# Mutating a nanobody against a gamma-glutamylcyclotransferase family protein

The target was a gamma-glutamylcyclotransferase family protein from unclassified Planctomycetaceae, or possibly one domain of it.

Target sequence: MTDVESIFVYGSLRTGMPQHSLLAGARFLGETLTLAEFTLFDTGEWPAAITGGKTAITGEVYAVPKDRLVEIDRYERHPSFFRRTQVMLADRRSAWMWIYVAQIQPHWRSLDCGCWQMT

Starting nanobody, numbered sequentially along the chain: QVQLVESGGGLVQPGGSLRLSCAASGFTSRLLLFAWFRQAPGKEREGVSWLYLSSGTATYVDSVKDRFTISRHNANNTVYLQMNMLKPEDTAIYYCAATELIGPGDYEGVFDYWGQGTQVTVSS

Co-folded model of the target and the binder:
């Protein structure tokens, strides 16, 4: 009950995506957008959002206990591949988001729509 | 504790076939990615094939494309590498690797679990 955190997920942790079970029992707080300050890449199997672009990213907000953040951090390889970062969402809520901070690969394509889907 | 155990290596003539197996056990969460790597004498270890378990997507390094097939057995977390039309340059120790965590699969540092390796020798 103590120390519930809001998270924003835009990839494999979303509803219907392969790793959603990591959020089992978490309270869904709705779908929203980030501010338009990112670039979103499709790596082929998961998306990578980086700062410094003009794209608003579509995603889902959940309330999770702090110990769940540790599990998600492990999955995301925080802080070496993804870094958990507090961001402002378009609906003015704050949430934790895992932003990609490692080397971008040449074959990744940008998703100008800000939406990632598993193909 | 996670274990990967390879089998199926051996000596084969050029043009022959082998099927390698990798049995995974002991993992606490769902595996995300399997890969086969190989290391030839005097060379750096290189990726050969990758299988993403959620999508079922298989990819291959160009030198083995259309000759090797990665697949899995749904019932028991066993991954295979079917190797056809084998060439002397395929001679190497083949390693199975796996991870439960996100990351670019062409970097071997993202694989948390490794088998001990199985020798494949292609010689006339």
């Amino acid at each position: 009950m103590t120390d519930v955190e809001s998270i924003f997920v835009y990839g494999s942790l979303r509803t219907g995506m392969p790793q959603h079970s990591l959020l089992a029992g978490a309270r869904f707080l709705g779908e929203t957008l980030t501010l338009a300050e990112f670039t979103l890449f499709d790596t082929g199997e998961w998306p990578a959002a980086i700062t410094g672009g003009k794209t608003a990213i579509t995603g889902e907000v959940y309330a999770v206990p702090k110990d769940r953040l540790v599990e998600i951090d492990r999955y995301e390889r925080h802080p070496s591949f993804f870094r958990r970062t507090q961001v402002m969402l378009a609906d003015r809520r704050s949430a934790w988001m895992w932003i990609y901070v490692a080397q971008i690969q040449p074959h990744w394509r940008s998703l100008d729509c800000g939406c990632w889907q598993m193909t | 504790q996670v274990q990967l155990v390879e089998s199926g290596g051996g000596l084969v003539q050029p043009g022959g076939s082998l099927r390698l197996s990798c049995a995974a056990s002991g993992f606490t969460s769902r595996l995300l990615l399997f890969a086969w790597f190989r290391q030839a004498p005097g060379k750096e270890r290189e990726g050969v094939s990758w299988l993403y378990l959620s999508s079922g997507t298989a990819t291959y390094v160009d030198s083995v494309k259309d000759r090797f097939t990665i697949s899995r057995h749904n019932a028991n977390n066993t991954v295979y590498l079917q190797m056809n039309m084998l060439k002397p340059e395929d001679t190497a120790i083949y390693y199975c690797a796996a991870t439960e965590l996100i990351g670019p699969g062409d970097y071997e540092g993202v694989f948390d679990y490794w088998g001990q390796g199985t020798q494949v020798t292609v010689s006339s």

All structures and binding effects described here were predicted by computation, and none was measured in a laboratory.

## Design 1: L32→H

For L32→H in the binder's CDR1, the model expected binding to fall sharply. The leucine had only grazed target Q19, yet with histidine the nanobody could not be placed reliably on the target. So light a contact did not explain the size of the loss, although the site may have preferred a nonpolar side chain. The starting sequence remained the working design.

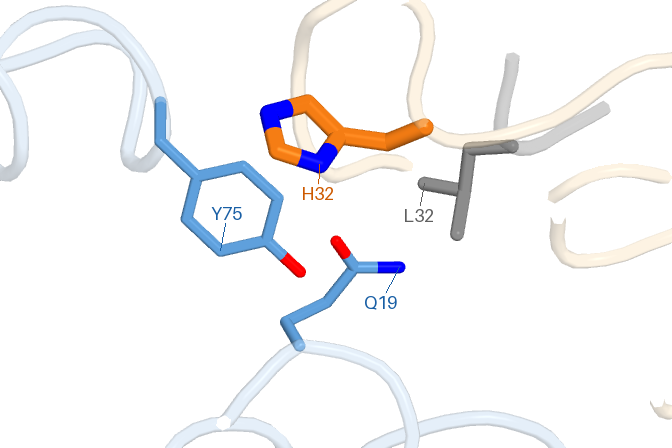
Binder L32→H near target Q19 and Y75, with the old side chain in gray, the new one in orange and target residues in blue. Dashes in these pictures mark polar contacts in a single prediction; the description keeps to bonds found in a majority of the models.

## Design 2: E100→P

With E100→P in CDR3, the nanobody was predicted to bind far worse. The glutamate had formed a salt bridge with target R74, and the variant had no dependable binding pose. Proline removed the negative charge and restricted the backbone, either of which could have contributed. E100 was retained.

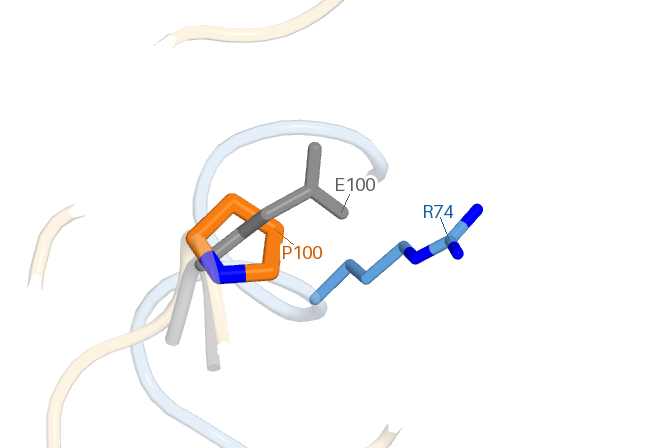
Binder E100→P beside target R74.

## Design 3: L101→P

Between the working design and its CDR3 variant L101→P, the better predicted binder was the working design, by a wide margin. L101 had lain against target R74 and R77, whose long side chains offer nonpolar surface below their charged tips. Proline gave no trustworthy complex, perhaps because it covered less of that surface or distorted the loop, and it was discarded.

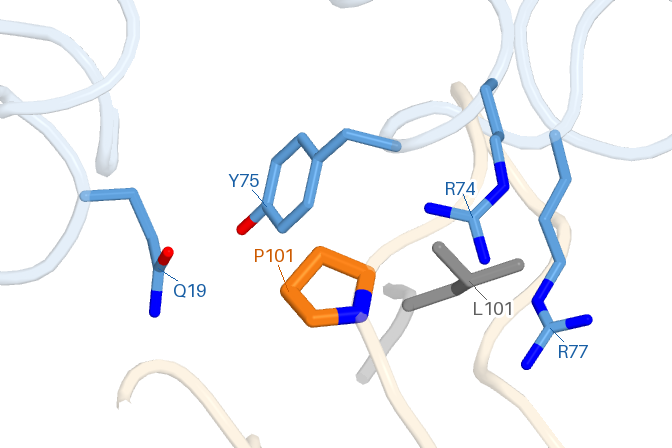
Binder L101→P, overlaid on the earlier design's pose, with target Q19, R74, Y75 and R77.

## Design 4: S55→A

For S55→A in CDR2, binding was expected to drop steeply. The serine had made a hydrogen bond to target E45, and with alanine the binder's placement became uncertain. Since alanine is serine without its hydroxyl, the result suggested that a donor facing this carboxylate mattered. S55 stayed.

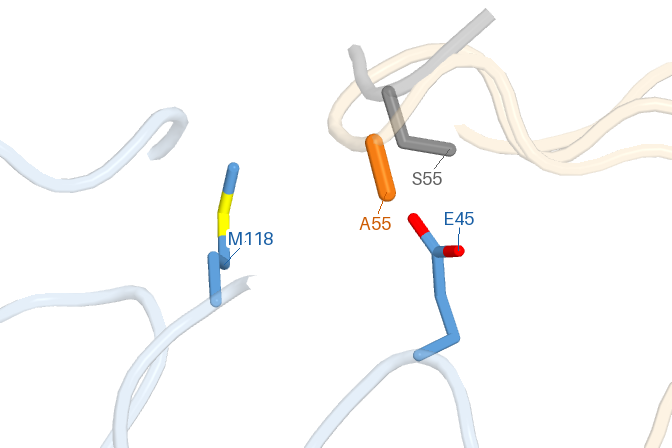
Binder S55→A with target E45 and M118.

## Design 5: I102→S

When I102→S was made in CDR3, the nanobody bound much worse in the prediction. The isoleucine had nestled among target W46, Y75, E76 and F82, while its backbone hydrogen-bonded to R77 and to the backbone of Y75. No convincing pose emerged with serine. A small polar side chain probably left this largely aromatic pocket unfilled, so I102 was kept.

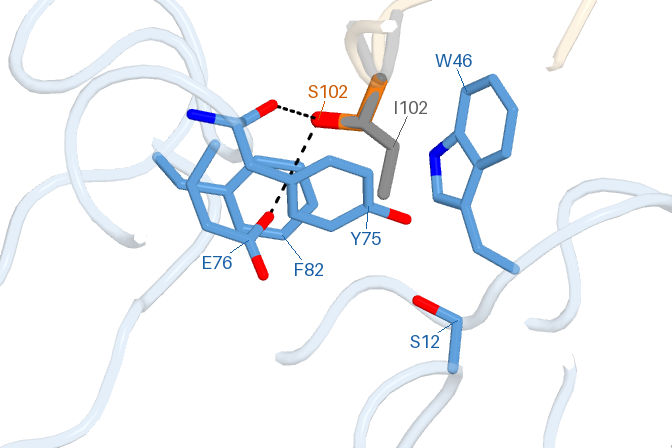
Binder I102→S among target S12, W46, Y75, E76 and F82.

## Design 6: T57→N

Of the working design and its CDR2 variant T57→N, the better predicted binder was the variant. Both threonine and asparagine hydrogen-bonded to target E45, so the contacts alone did not account for the gain. The longer amide side chain may have reached the carboxylate at a more favorable angle. T57→N entered the working design.

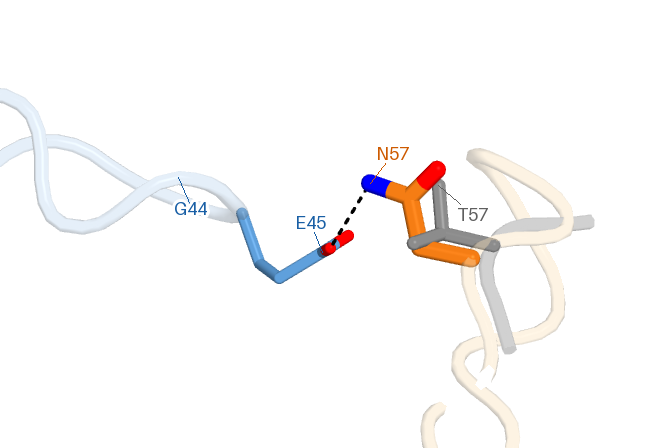
Binder T57→N beside target G44 and E45.

## Design 7: D112→G

For D112→G in CDR3, the model expected binding to fall. The aspartate had formed a salt bridge with target R77, whereas glycine made no lasting contact. Binder T99 and V110 also lost their hydrogen bonds to R77, and binder P104 came away from target W46, although binder I102 gained packing against target F81. Less charge and a more flexible backbone plausibly loosened the loop around R77. The mutation was dropped.

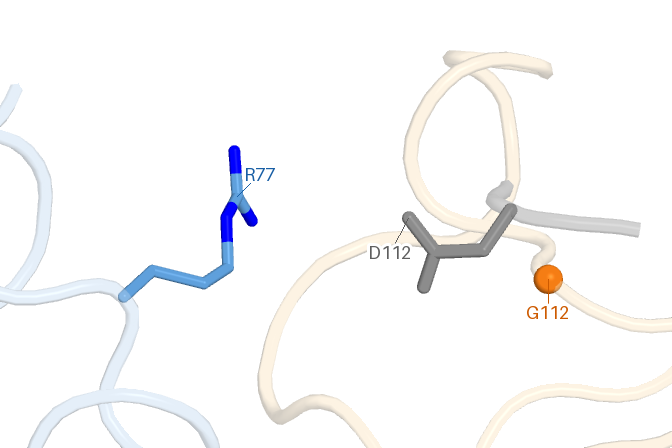
Binder D112→G with target R77.

## Design 8: E100→W

With E100→W in CDR3, the nanobody was computed to bind worse. Tryptophan only brushed target R74 and Y75, where glutamate had paired with the charge of R74. Target F81 gained a contact with binder I102 and lost one with binder V110. Together with the proline result, this suggested that the acid was useful here and that aromatic bulk could not replace it. E100 again stayed.

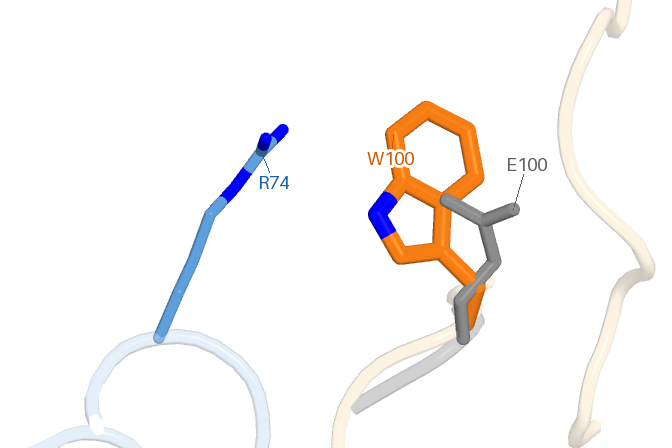
Binder E100→W beside target R74.

## Design 9: Y52→V

Set against the CDR2 variant Y52→V, the working design was by far the better predicted binder. The tyrosine had rested against target E45, the residue engaged by binder S55 and N57, and the valine variant found no reliable pose. A short, branched side chain probably could not reach the surface the ring had covered. Y52 was retained.

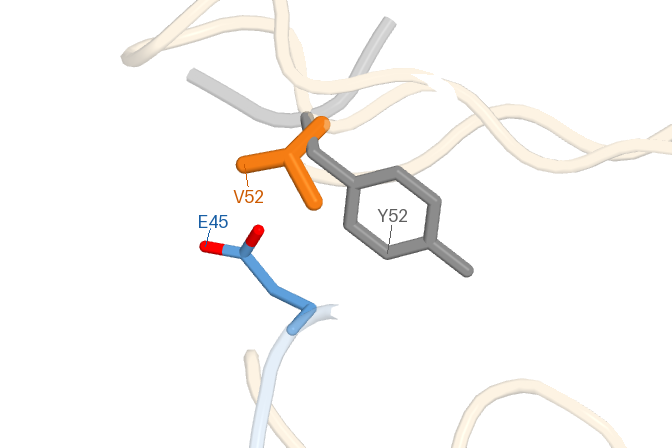
Binder Y52→V next to target E45.

## Design 10: G103→F

For G103→F in CDR3, expected binding fell a long way. The glycine had made only glancing contact with target W46 and R77, and with phenylalanine the arrangement of the complex was uncertain. There may have been no room for a ring between binder I102 and P104, or the loop may have needed a backbone shape that glycine adopts most easily. The working design was unchanged.

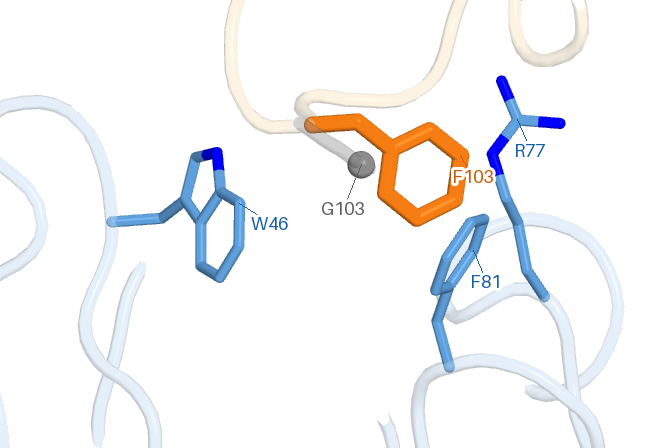
Binder G103→F, overlaid on the earlier design's pose, with target W46, R77 and F81.

## Design 11: L101→F

Once L101→F was made in CDR3, the nanobody was predicted to bind less well. Phenylalanine lay against target R74, Y75 and R77, as leucine did in the working design. However, the salt bridge from binder E100 to R74 disappeared, and target F81 exchanged its contact with binder V110 for one with I102. The larger side chain seemed to disturb its neighbors without finding new partners, and it was not carried forward.

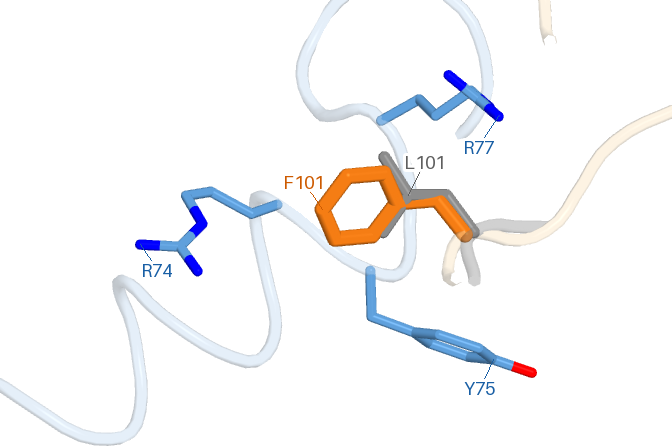
Binder L101→F with target R74, Y75 and R77.

## Design 12: V110→D

Between the working design and the CDR3 variant V110→D, the prediction favored the variant. Aspartate kept the backbone hydrogen bond to target R77 but gave up valine's packing against target F81. Binder I102 picked up F81, and binder R30 settled against target L22. Meanwhile, R77 lost its hydrogen bond with binder T99 and its salt bridge with binder D112.

An acid near R77 may have been electrostatically favorable, but no new salt bridge appeared, and these mixed changes did not clearly explain the gain. V110→D joined T57→N in the working design.

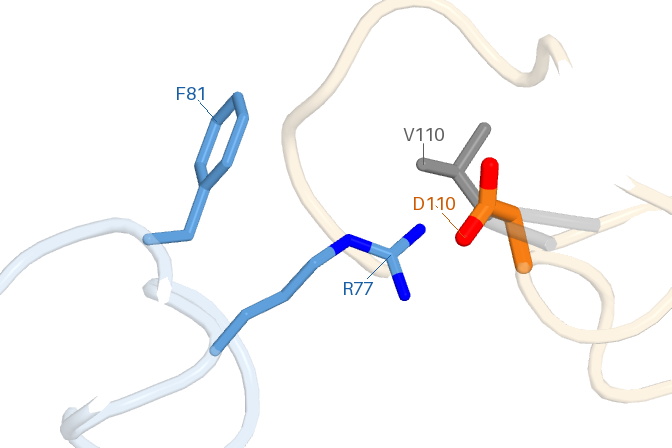
Binder V110→D near target R77 and F81.

## Design 13: L32→F

For L32→F in CDR1, the model expected binding to rise. By this stage the leucine lay against target Q19 and Y75. Phenylalanine met target W46 instead, and binder L101 lost its contact with Y75. A nonpolar ring plausibly suited the tryptophan, which would also fit the poor result for the smaller, more polar histidine, though that was tried in an earlier background. L32→F was carried forward.

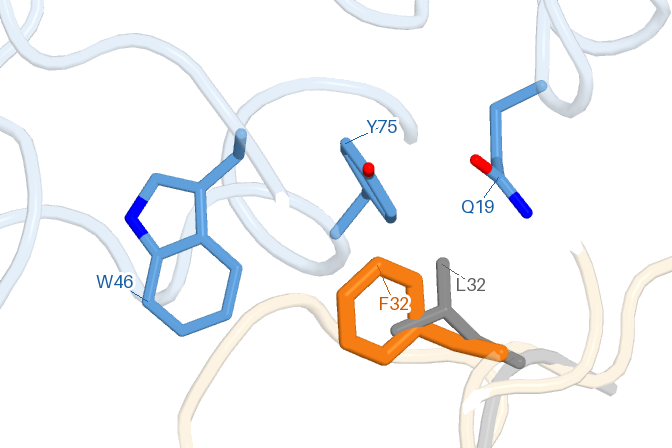
Binder L32→F with target Q19, W46 and Y75.

## Design 14: R30→S

With R30→S in CDR1, the nanobody was predicted to bind about equally well. Arginine had hydrogen-bonded to target S21 and leaned on L22, while serine only skimmed target P18, Q19 and S21. The arginine's contacts apparently added little overall, perhaps because holding a long, flexible side chain in place offset their benefit. The working design kept R30.

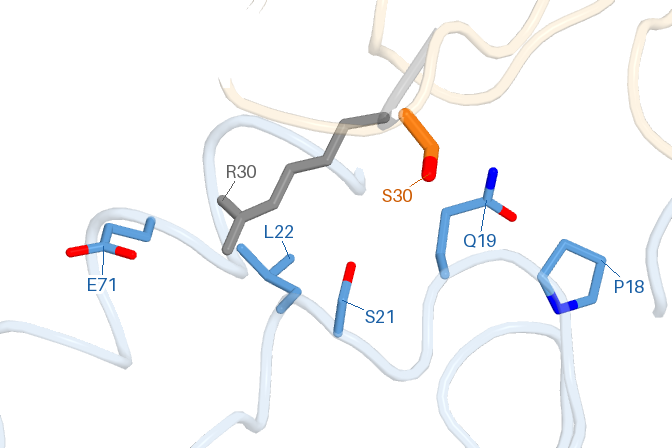
Binder R30→S with target P18, Q19, S21, L22 and E71.

## Design 15: E108→V

Of the working design and the CDR3 variant E108→V, the working design was much the stronger binder in the model. Neither glutamate nor valine held a steady contact with the target, so direct contacts did not explain the loss. An effect on loop shape or overall charge was possible. The mutation was set aside.

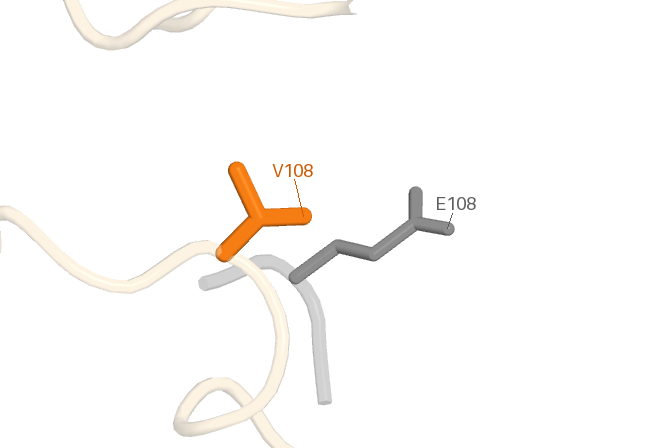
Binder E108→V, with no target residue close enough to be drawn.

## Design 16: D106→P

For D106→P in CDR3, computed binding fell sharply. This position also had no persistent contact with the target before or after the mutation, leaving the cause unclear. Proline may have forced an unsuitable bend in the loop that presented binder I102 and P104, or the lost charge may have mattered. D106 was retained.

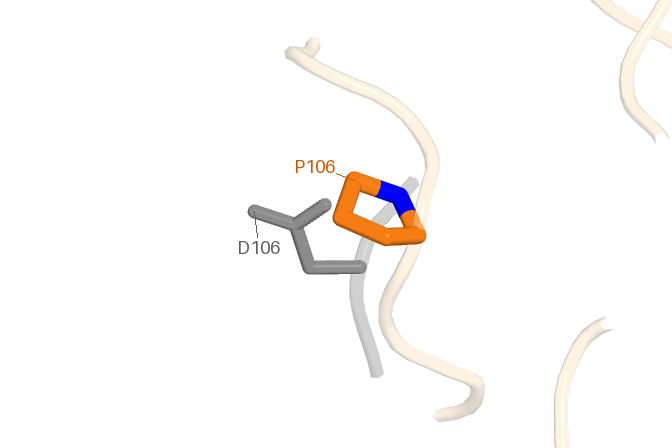
Binder D106→P, with no target residue near enough to be shown.

## The final design: L32→F, T57→N and V110→D

The best design overall carried L32→F, T57→N and V110→D. It was predicted to bind far better than the starting nanobody, and its interface was modelled with confidence.

Final sequence: QVQLVESGGGLVQPGGSLRLSCAASGFTSRLFLFAWFRQAPGKEREGVSWLYLSSGNATYVDSVKDRFTISRHNANNTVYLQMNMLKPEDTAIYYCAATELIGPGDYEGDFDYWGQGTQVTVSS

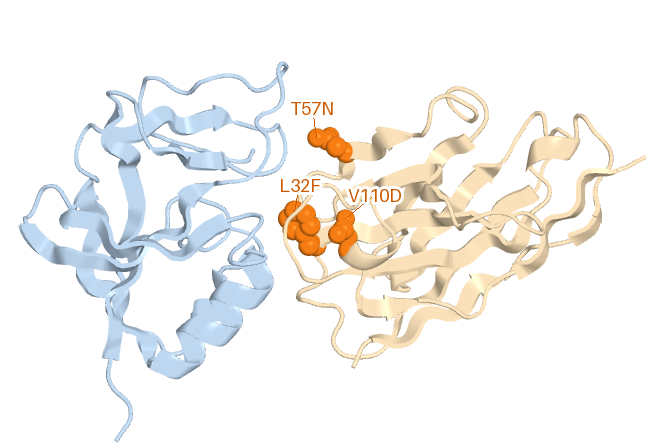
The whole final complex, with the target in pale blue, the binder in pale orange and the side chains that differ from the start (F32, N57 and D110) as orange spheres.

## What the predictions favored against this target

The predictions favored a hydrophobic CDR3 segment set against the target's aromatic residues. Binder I102 lay at its center, touching target W46, Y75, E76, F81 and F82 and making backbone hydrogen bonds to Y75 and R77. Binder P104 covered W46 and F81, and phenylalanine at CDR1 position 32 added a nonpolar ring against W46. At binder position 101, leucine did better than either proline or phenylalanine.

Near the target's arginines, acids were preferred: glutamate at binder position 100 for a salt bridge with R74, and aspartate at 110, although its hydrogen bond to R77 came from the backbone. Binder D112 also did better than glycine, but was tested only before its salt bridge was lost. Around target E45, the favored CDR2 combined a tyrosine ring at 52 with hydrogen-bond donors, serine at 55 and asparagine at 57. Binder position 30 accepted arginine or serine about equally.

The mutations to avoid, by these predictions, were those that shrank binder Y52 or I102, removed the hydroxyl of S55, put histidine at 32, added a bulky ring at 100, 101 or 103, or introduced proline at 100, 101 or 106. The predictions also favored keeping binder D106 and E108, since the replacement tried at each was costly even though neither residue steadily touched the target.